# Minibinder design against the RecR Toprim domain

The target is the Toprim domain of recombination protein RecR from Chlamydia abortus. Its binding site spans helices, a strand and loop residues, and mixes hydrophobic side chains with charged ones.

Target sequence: SILCIVATPKDIFSLERSQIFQGHYYVLGALLSPITGRHIDAERMHLLKQRIEFLKPKEIILALDATLEGDATALFLKQELSHSSASVSRLALGLP

Starting design, a 64-residue minibinder with three helices: SNKTLEEIVVELVIKAVKKIREDPKLKKKDAEKVLDEFIKELGYELDAKEKAFTLRIVKKLLPN

Predicted starting complex, target first:
Amino acid sequence: SILCIVATPKDIFSLERSQIFQGHYYVLGALLSPITGRHIDAERMHLLKQRIEFLKPKEIILALDATLEGDATALFLKQELSHSSASVSRLALGLP
Amino acid sequence: SNKTLEEIVVELVIKAVKKIREDPKLKKKDAEKVLDEFIKELGYELDAKEKAFTLRIVKKLLPN
Repeated sequence: SILCIVATPKDIFSLERSQIFQGHYYVLGALLSPITGRHIDAERMHLLKQRIEFLKPKEIILALDATLEGDATALFLKQELSHSSASVSRLALGLP
Repeated sequence: SNKTLEEIVVELVIKAVKKIREDPKLKKKDAEKVLDEFIKELGYELDAKEKAFTLRIVKKLLPN
């Protein structure tokens, strides 16, 4: 079982067209922004962790754009989810 | 309208998932009915393949 974390529903459209994986999606919404100081608040992190505990995926894929915000978010999530038994990997979207 | 298929699908997914999450009487099994209602309400025309694609995304976003 795979849980694919994306920034927006638009990202899901692209991924589903490719039919790369079978599993669930989670829309994260707002990403970390090193420039504006935006961060993922504790409530949103709690909800994500609850979804992970419910689904118990074997693999979590961070399907975030290769942008400053996407990279920062991926690093943060990898650290925050390091205690999970699921493997956490990165799929960088939007690369040429 | 001038919307692309991607824009139409994304709009329908957002509306359908939001409706199902906000209404405690609706579940994943109701996803097709809810999607059909929004397709009609918004005046979109989707063929069977396009609808199935959209429905699959809606279901993958719901926990149950």

All structures and binding effects described here are computed, not measured. Each variant is compared with the baseline, the best design up to that point. Residues belong to the binder unless marked as the target's.

Variant 1. I20L/P63L is predicted to bind slightly better. Loop residue P63 only grazes target R51 and F54, whereas leucine packs against both and reaches target L55. Position 20, in helix 1, has no lasting contact in either form. Fuller hydrophobic packing at 63 is the likelier cause, though the substitutions are not tested separately. Both enter the baseline.

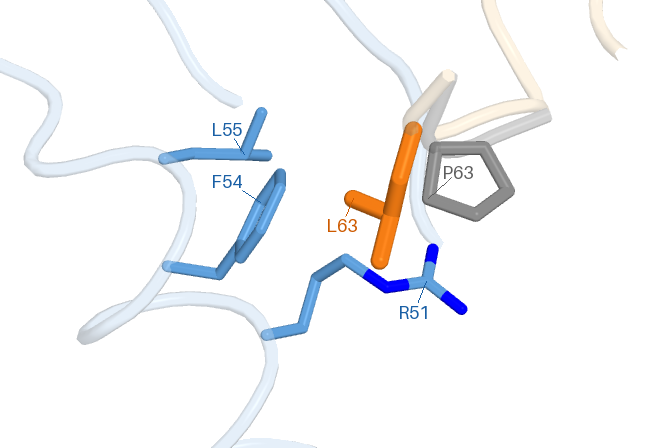
P63L beside target R51, F54 and L55, with the old side chain gray, the new one orange and target residues blue. Only one of the repeated predictions is pictured each time, with dashes for its possible hydrogen bonds; the description keeps to bonds found in a majority of the models.

Variant 2. With S1N/R21K/L63P, predicted binding is reduced. Proline gives up the leucine's packing, although L62 gains a backbone hydrogen bond to target R51. In helix 1, K21 keeps the positive charge of R21 but no longer sits close to target R51, and position 1 stays off the interface. The lost packing probably outweighs the new bond, and the baseline stands.

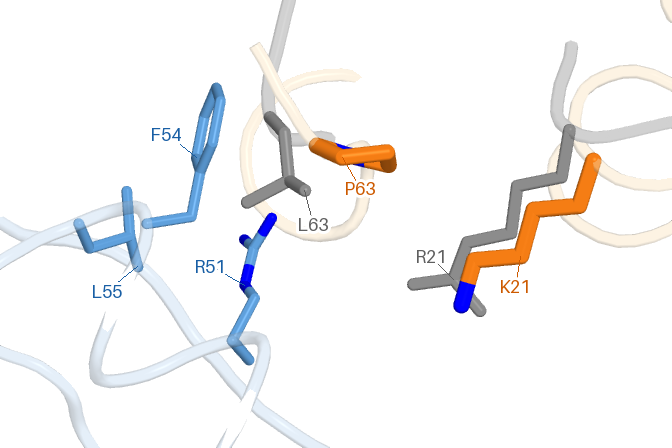
L63P and R21K with target R51, F54 and L55.

Variant 3. L5D/K60S is predicted to destabilize the complex greatly and is dropped. In the baseline, K60 of helix 3 lies against target E16 and Y25, forming a salt bridge with the first and a backbone hydrogen bond with the second, while L5 only brushes target F13. The variant cannot be placed reliably. Serine lacks lysine's reach and charge, a plausible cause, but the aspartate may also contribute.

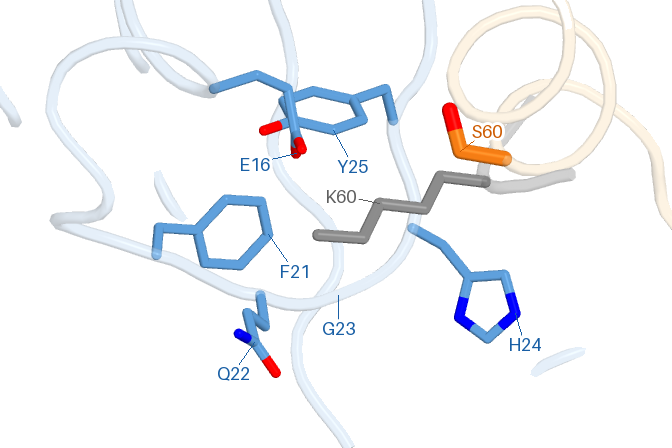
K60S with target E16, Y25 and nearby residues.

Variant 4. Predicted affinity is lower for L5F/L63P, which is not kept. Phenylalanine adds bulk in helix 1 near target F13, and proline replaces the leucine that covers target R51, F54 and L55. The binding mode becomes uncertain, so the effects cannot be separated.

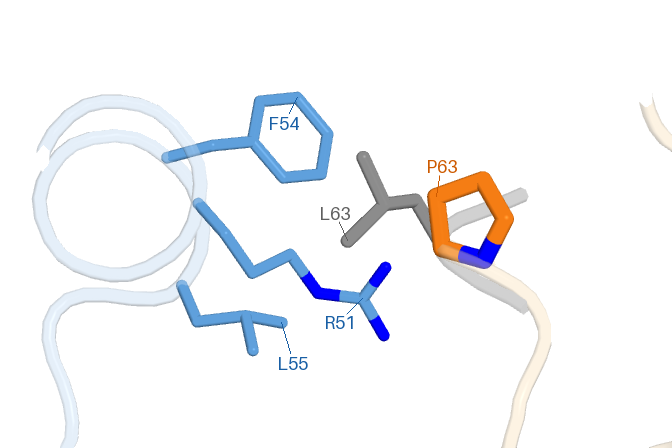
L63P beside target R51, F54 and L55.

Variant 5. F53W/L61V is predicted to bind far worse. In helix 3 of the baseline, F53 rests on target F13, E16 and R17, and L61 on target I12 and Y25. No dependable arrangement emerges for the variant. Tryptophan may be too large for its place, or valine too short and less suited to a helix. F53 and L61 stay.

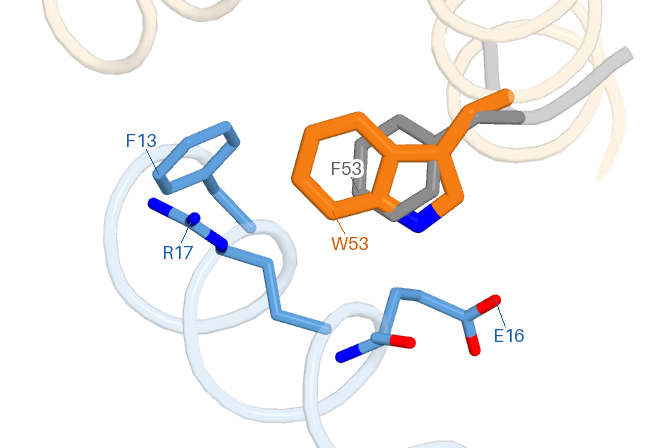
F53W with target F13, E16 and R17.

Variant 6. R21S/L63P leaves predicted binding essentially unchanged and is not adopted. Proline only skims target R51, F54 and L55, but serine removes a positive charge near target R51, which gains hydrogen bonds to the backbones of L61 and L62. These changes may offset the lost leucine packing.

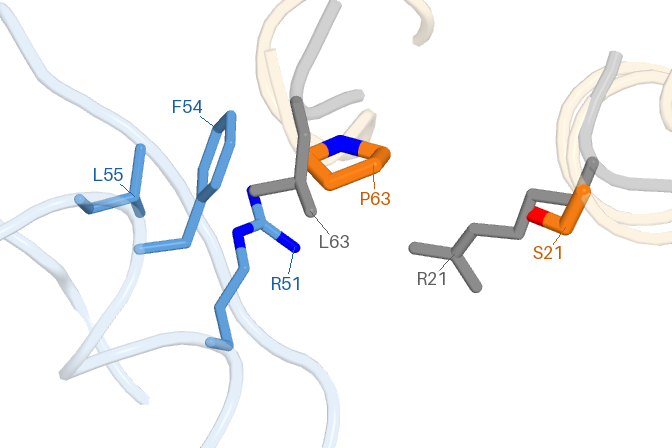
L63P and R21S with target R51, F54 and L55.

Variant 7. Predicted affinity is about the same with K28A/E32K, so the baseline holds. Both positions lie in helix 2: alanine loses a marginal contact with target H24, and position 32 has no steady partner before or after. Elsewhere, L63 leaves target F54 and L55, while L62 gains a backbone hydrogen bond to target R51 and R21 is no longer near that like charge. The shifts may cancel.

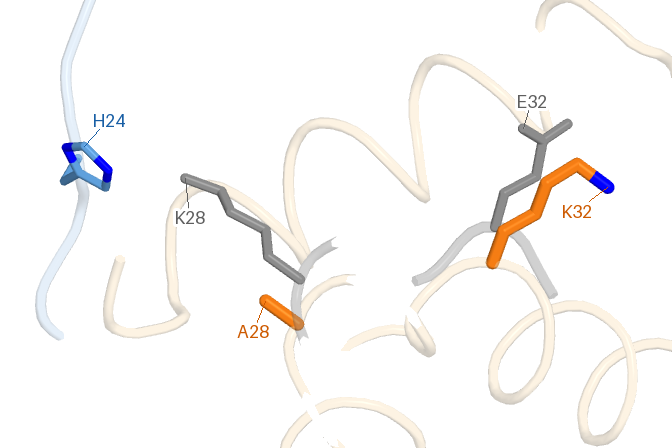
K28A and E32K with target H24.

Variant 8. I57W/L62T is expected to reduce affinity sharply and is discarded. I57 in helix 3 fits against target I12 and E16, whereas loop residue L62 makes only light contact with target H24. The variant's modelled placement is unreliable. Tryptophan plausibly crowds the space that isoleucine fills, though a cost from threonine cannot be excluded.

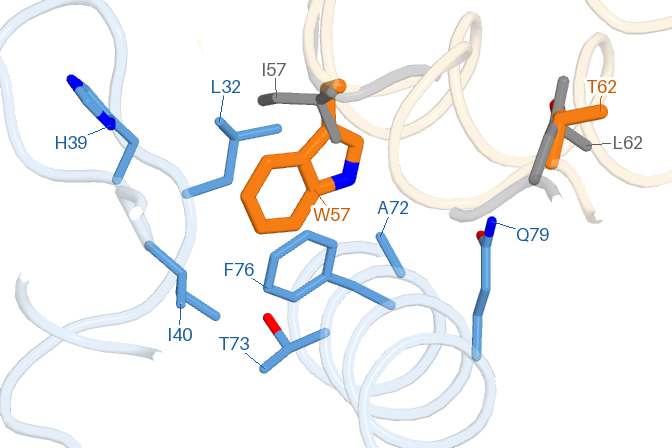
I57W and L62T, with the baseline superposed on the variant, near target residues including L32, I40 and F76.

Variant 9. For R56H/I57N, predicted binding is greatly reduced. R56 in helix 3 forms a salt bridge with target E16, which the shorter, mostly neutral histidine is unlikely to keep. Asparagine puts a polar amide where I57 meets the hydrophobic target I12. Either could explain the loss, but the new contacts are uncertain. Neither substitution is kept.

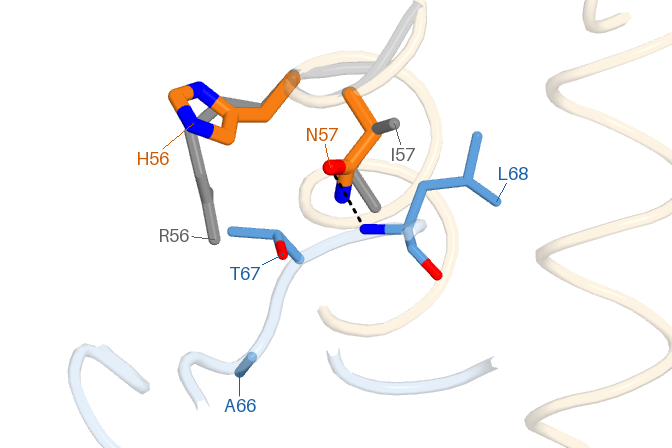
I57N and R56H, with the baseline superposed on the variant, near target A66, T67 and L68.

Variant 10. S1N/V34I is predicted to stabilize the complex slightly. Neither the N-terminal residue nor position 34 in helix 2 holds a steady target contact before or after, so the interface does not explain the gain. Both substitutions are carried forward.

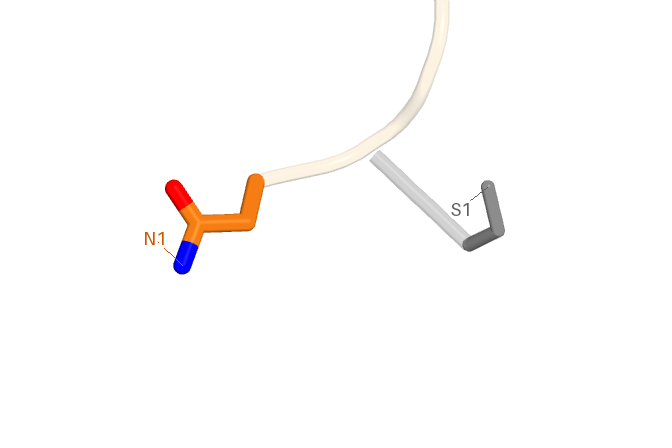
S1N, with the baseline superposed on the variant and no target residue close enough to show.

Variant 11. L61Y/L63I is predicted to bind much worse, and both leucines stay. L61 sits against target I12 and Y25, and L63 against target R51, F54 and L55. With the replacements, the binder has no well-defined position. The larger, more polar tyrosine may fit poorly at 61, and the branching of isoleucine near the backbone may alter packing at 63.

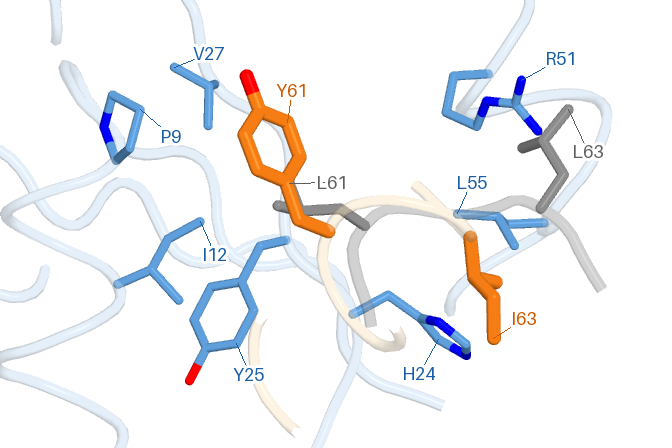
L61Y and L63I with target residues including I12, Y25, R51 and L55.

Variant 12. L5M/R21E/K49E is expected to enhance affinity greatly. None of the new side chains contacts the target steadily, but R21E removes a like charge near target R51 and, with K49E in helix 3, makes the binder more negative. Helix 1 also repacks: V13 meets target P9, V17 meets target V27 and L20 meets target R51. Meanwhile E6 leaves target K10, V10 leaves target P9 and L61 leaves target I12. Better charge complementarity and this repacking may both contribute, and no single substitution can be credited. All three join the baseline.

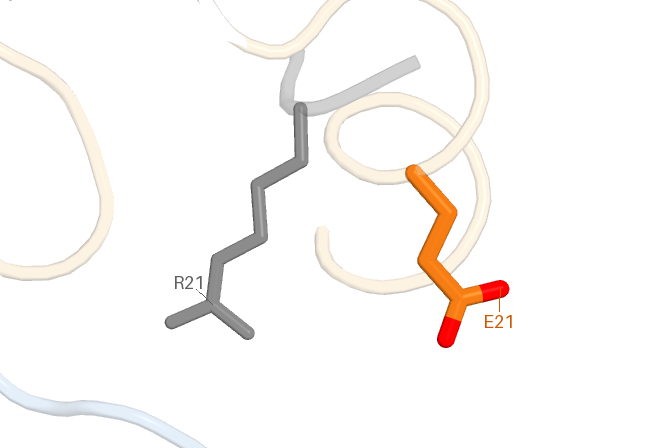
R21E, with the baseline superposed on the variant and no target residue within drawing range.

Variant 13. Predicted affinity is far lower with N2G/A16V, which is rejected. Neither N2, near the N-terminus, nor A16 in helix 1 has a steady target partner, and the variant's complex is too uncertain to interpret. Contacts offer no explanation, though valine might disturb the binder's own helix packing.

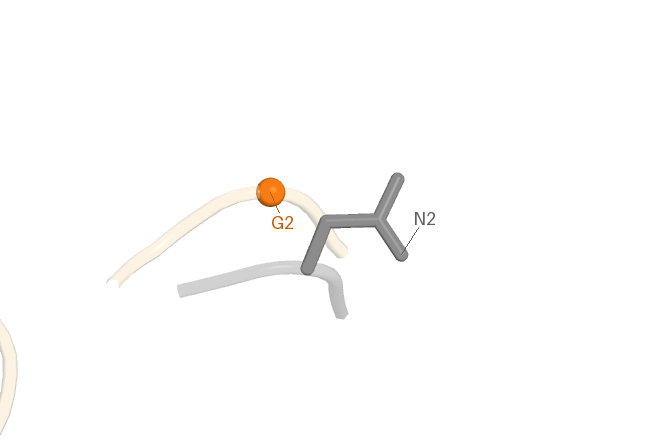
N2G, with no target residue near enough to draw.

Variant 14. P24Q/N64E has little effect on predicted binding and is not carried forward. Loop position 24 hydrogen bonds to target R51 through its backbone, which probably explains why glutamine serves as well as proline. The C-terminal residue only grazes target H24 in either form. K25 loses its packing against target F54 without an evident net cost.

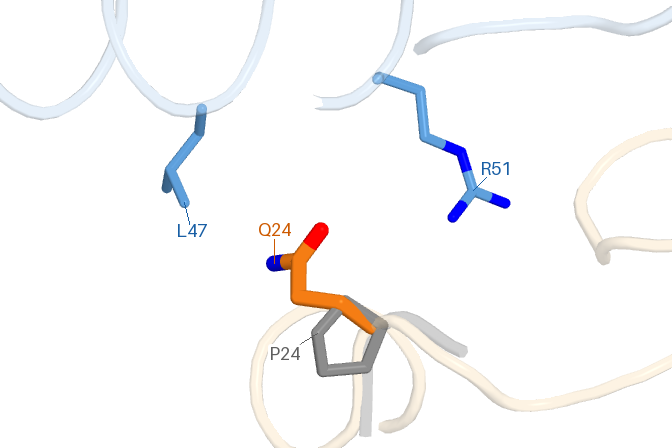
P24Q with target L47 and R51.

Variant 15. V17F/K60R/L63Y is predicted to destabilize the complex strongly. Yet each larger side chain keeps its partners and adds others: F17 reaches target P9, R60 reaches target G23, and Y63 lies against target H24 and hydrogen bonds to the backbone of target Y25. Other contacts form too, but V13 loses target P9, and both L20 and P24 lose target R51. The extra bulk may displace helix 1 and the following loop. The baseline is retained.

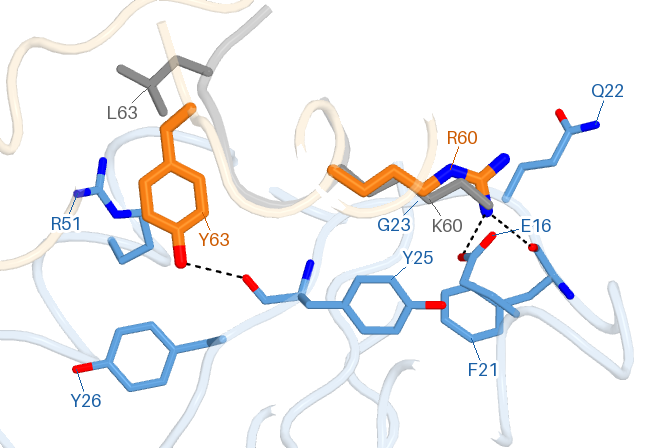
K60R and L63Y with target residues including E16, G23, Y25 and R51.

Variant 16. I14E/V17I is predicted to bind about as well as the baseline, which stays in place. In helix 1, glutamate keeps the packing of I14 against target P9, presumably through its methylene groups. I17 retains target V27 and also reaches target P9, where V10 takes over from V13. This face seems to accommodate modest changes.

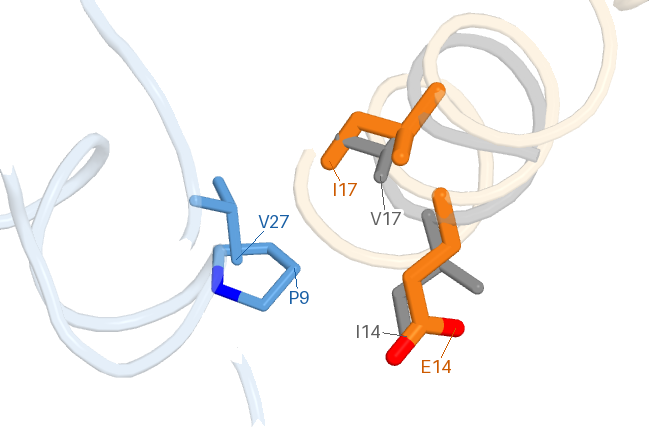
V17I and I14E with target P9 and V27.

Variant 17. L20I/L63P is expected to reduce affinity and is set aside. Isoleucine loses the contact of L20 with target R51, and proline rests on target F54 in place of target R51 and L55. P24 also loses its backbone hydrogen bond to target R51, and K25 leaves target F54. Weaker engagement of the arginine is a likely cause, despite a new hydrogen bond from K28 to target H24.

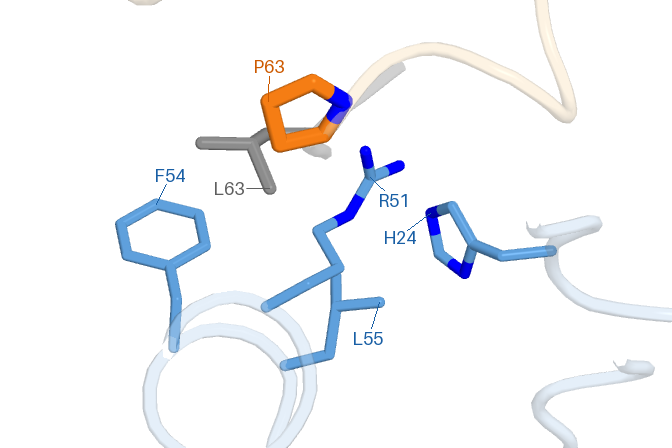
L63P with target H24, R51, F54 and L55.

The best design overall is variant 12, which carries S1N/L5M/I20L/R21E/V34I/K49E/P63L. It is predicted to bind far better than the starting design, and its interface is modelled with confidence.

Final sequence: NNKTMEEIVVELVIKAVKKLEEDPKLKKKDAEKILDEFIKELGYELDAEEKAFTLRIVKKLLLN

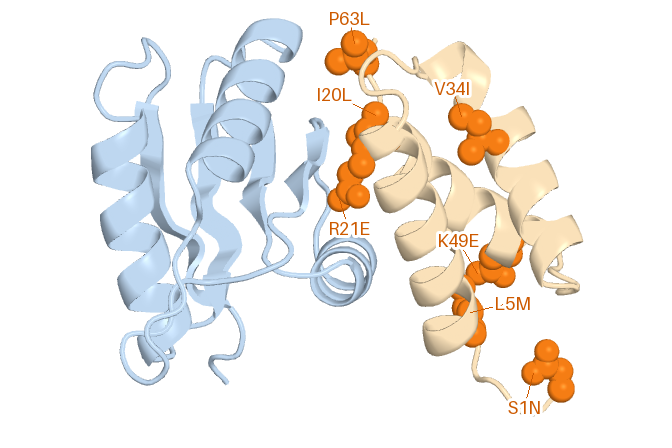
The final complex, with the target pale blue, the binder pale orange and side chains that differ from the start as orange spheres.

The predictions favor a binder whose helix 3 combines hydrophobic packing with positive charge aimed at target E16. F53 supplies an aromatic ring at target F13 and R17, I57 and L61 supply medium-sized aliphatic groups at target I12 and Y25, and R56 and K60 form the salt bridges. Every variant that alters these positions is predicted to bind far worse, although each carries more than one substitution.

Helix 1 offers mostly aliphatic side chains to target P9, F13 and V27. Around target R51 and L55, the predictions favor leucines at 20 and 63, supported by backbone hydrogen bonds to the arginine. They also favor a more negative binder without a positive charge at 21, as far as combined substitutions can show. They argue against proline at 63 in most combinations, against losing the charges at 56 and 60, and against replacing fitted interface residues with bulkier aromatics, even where these add contacts.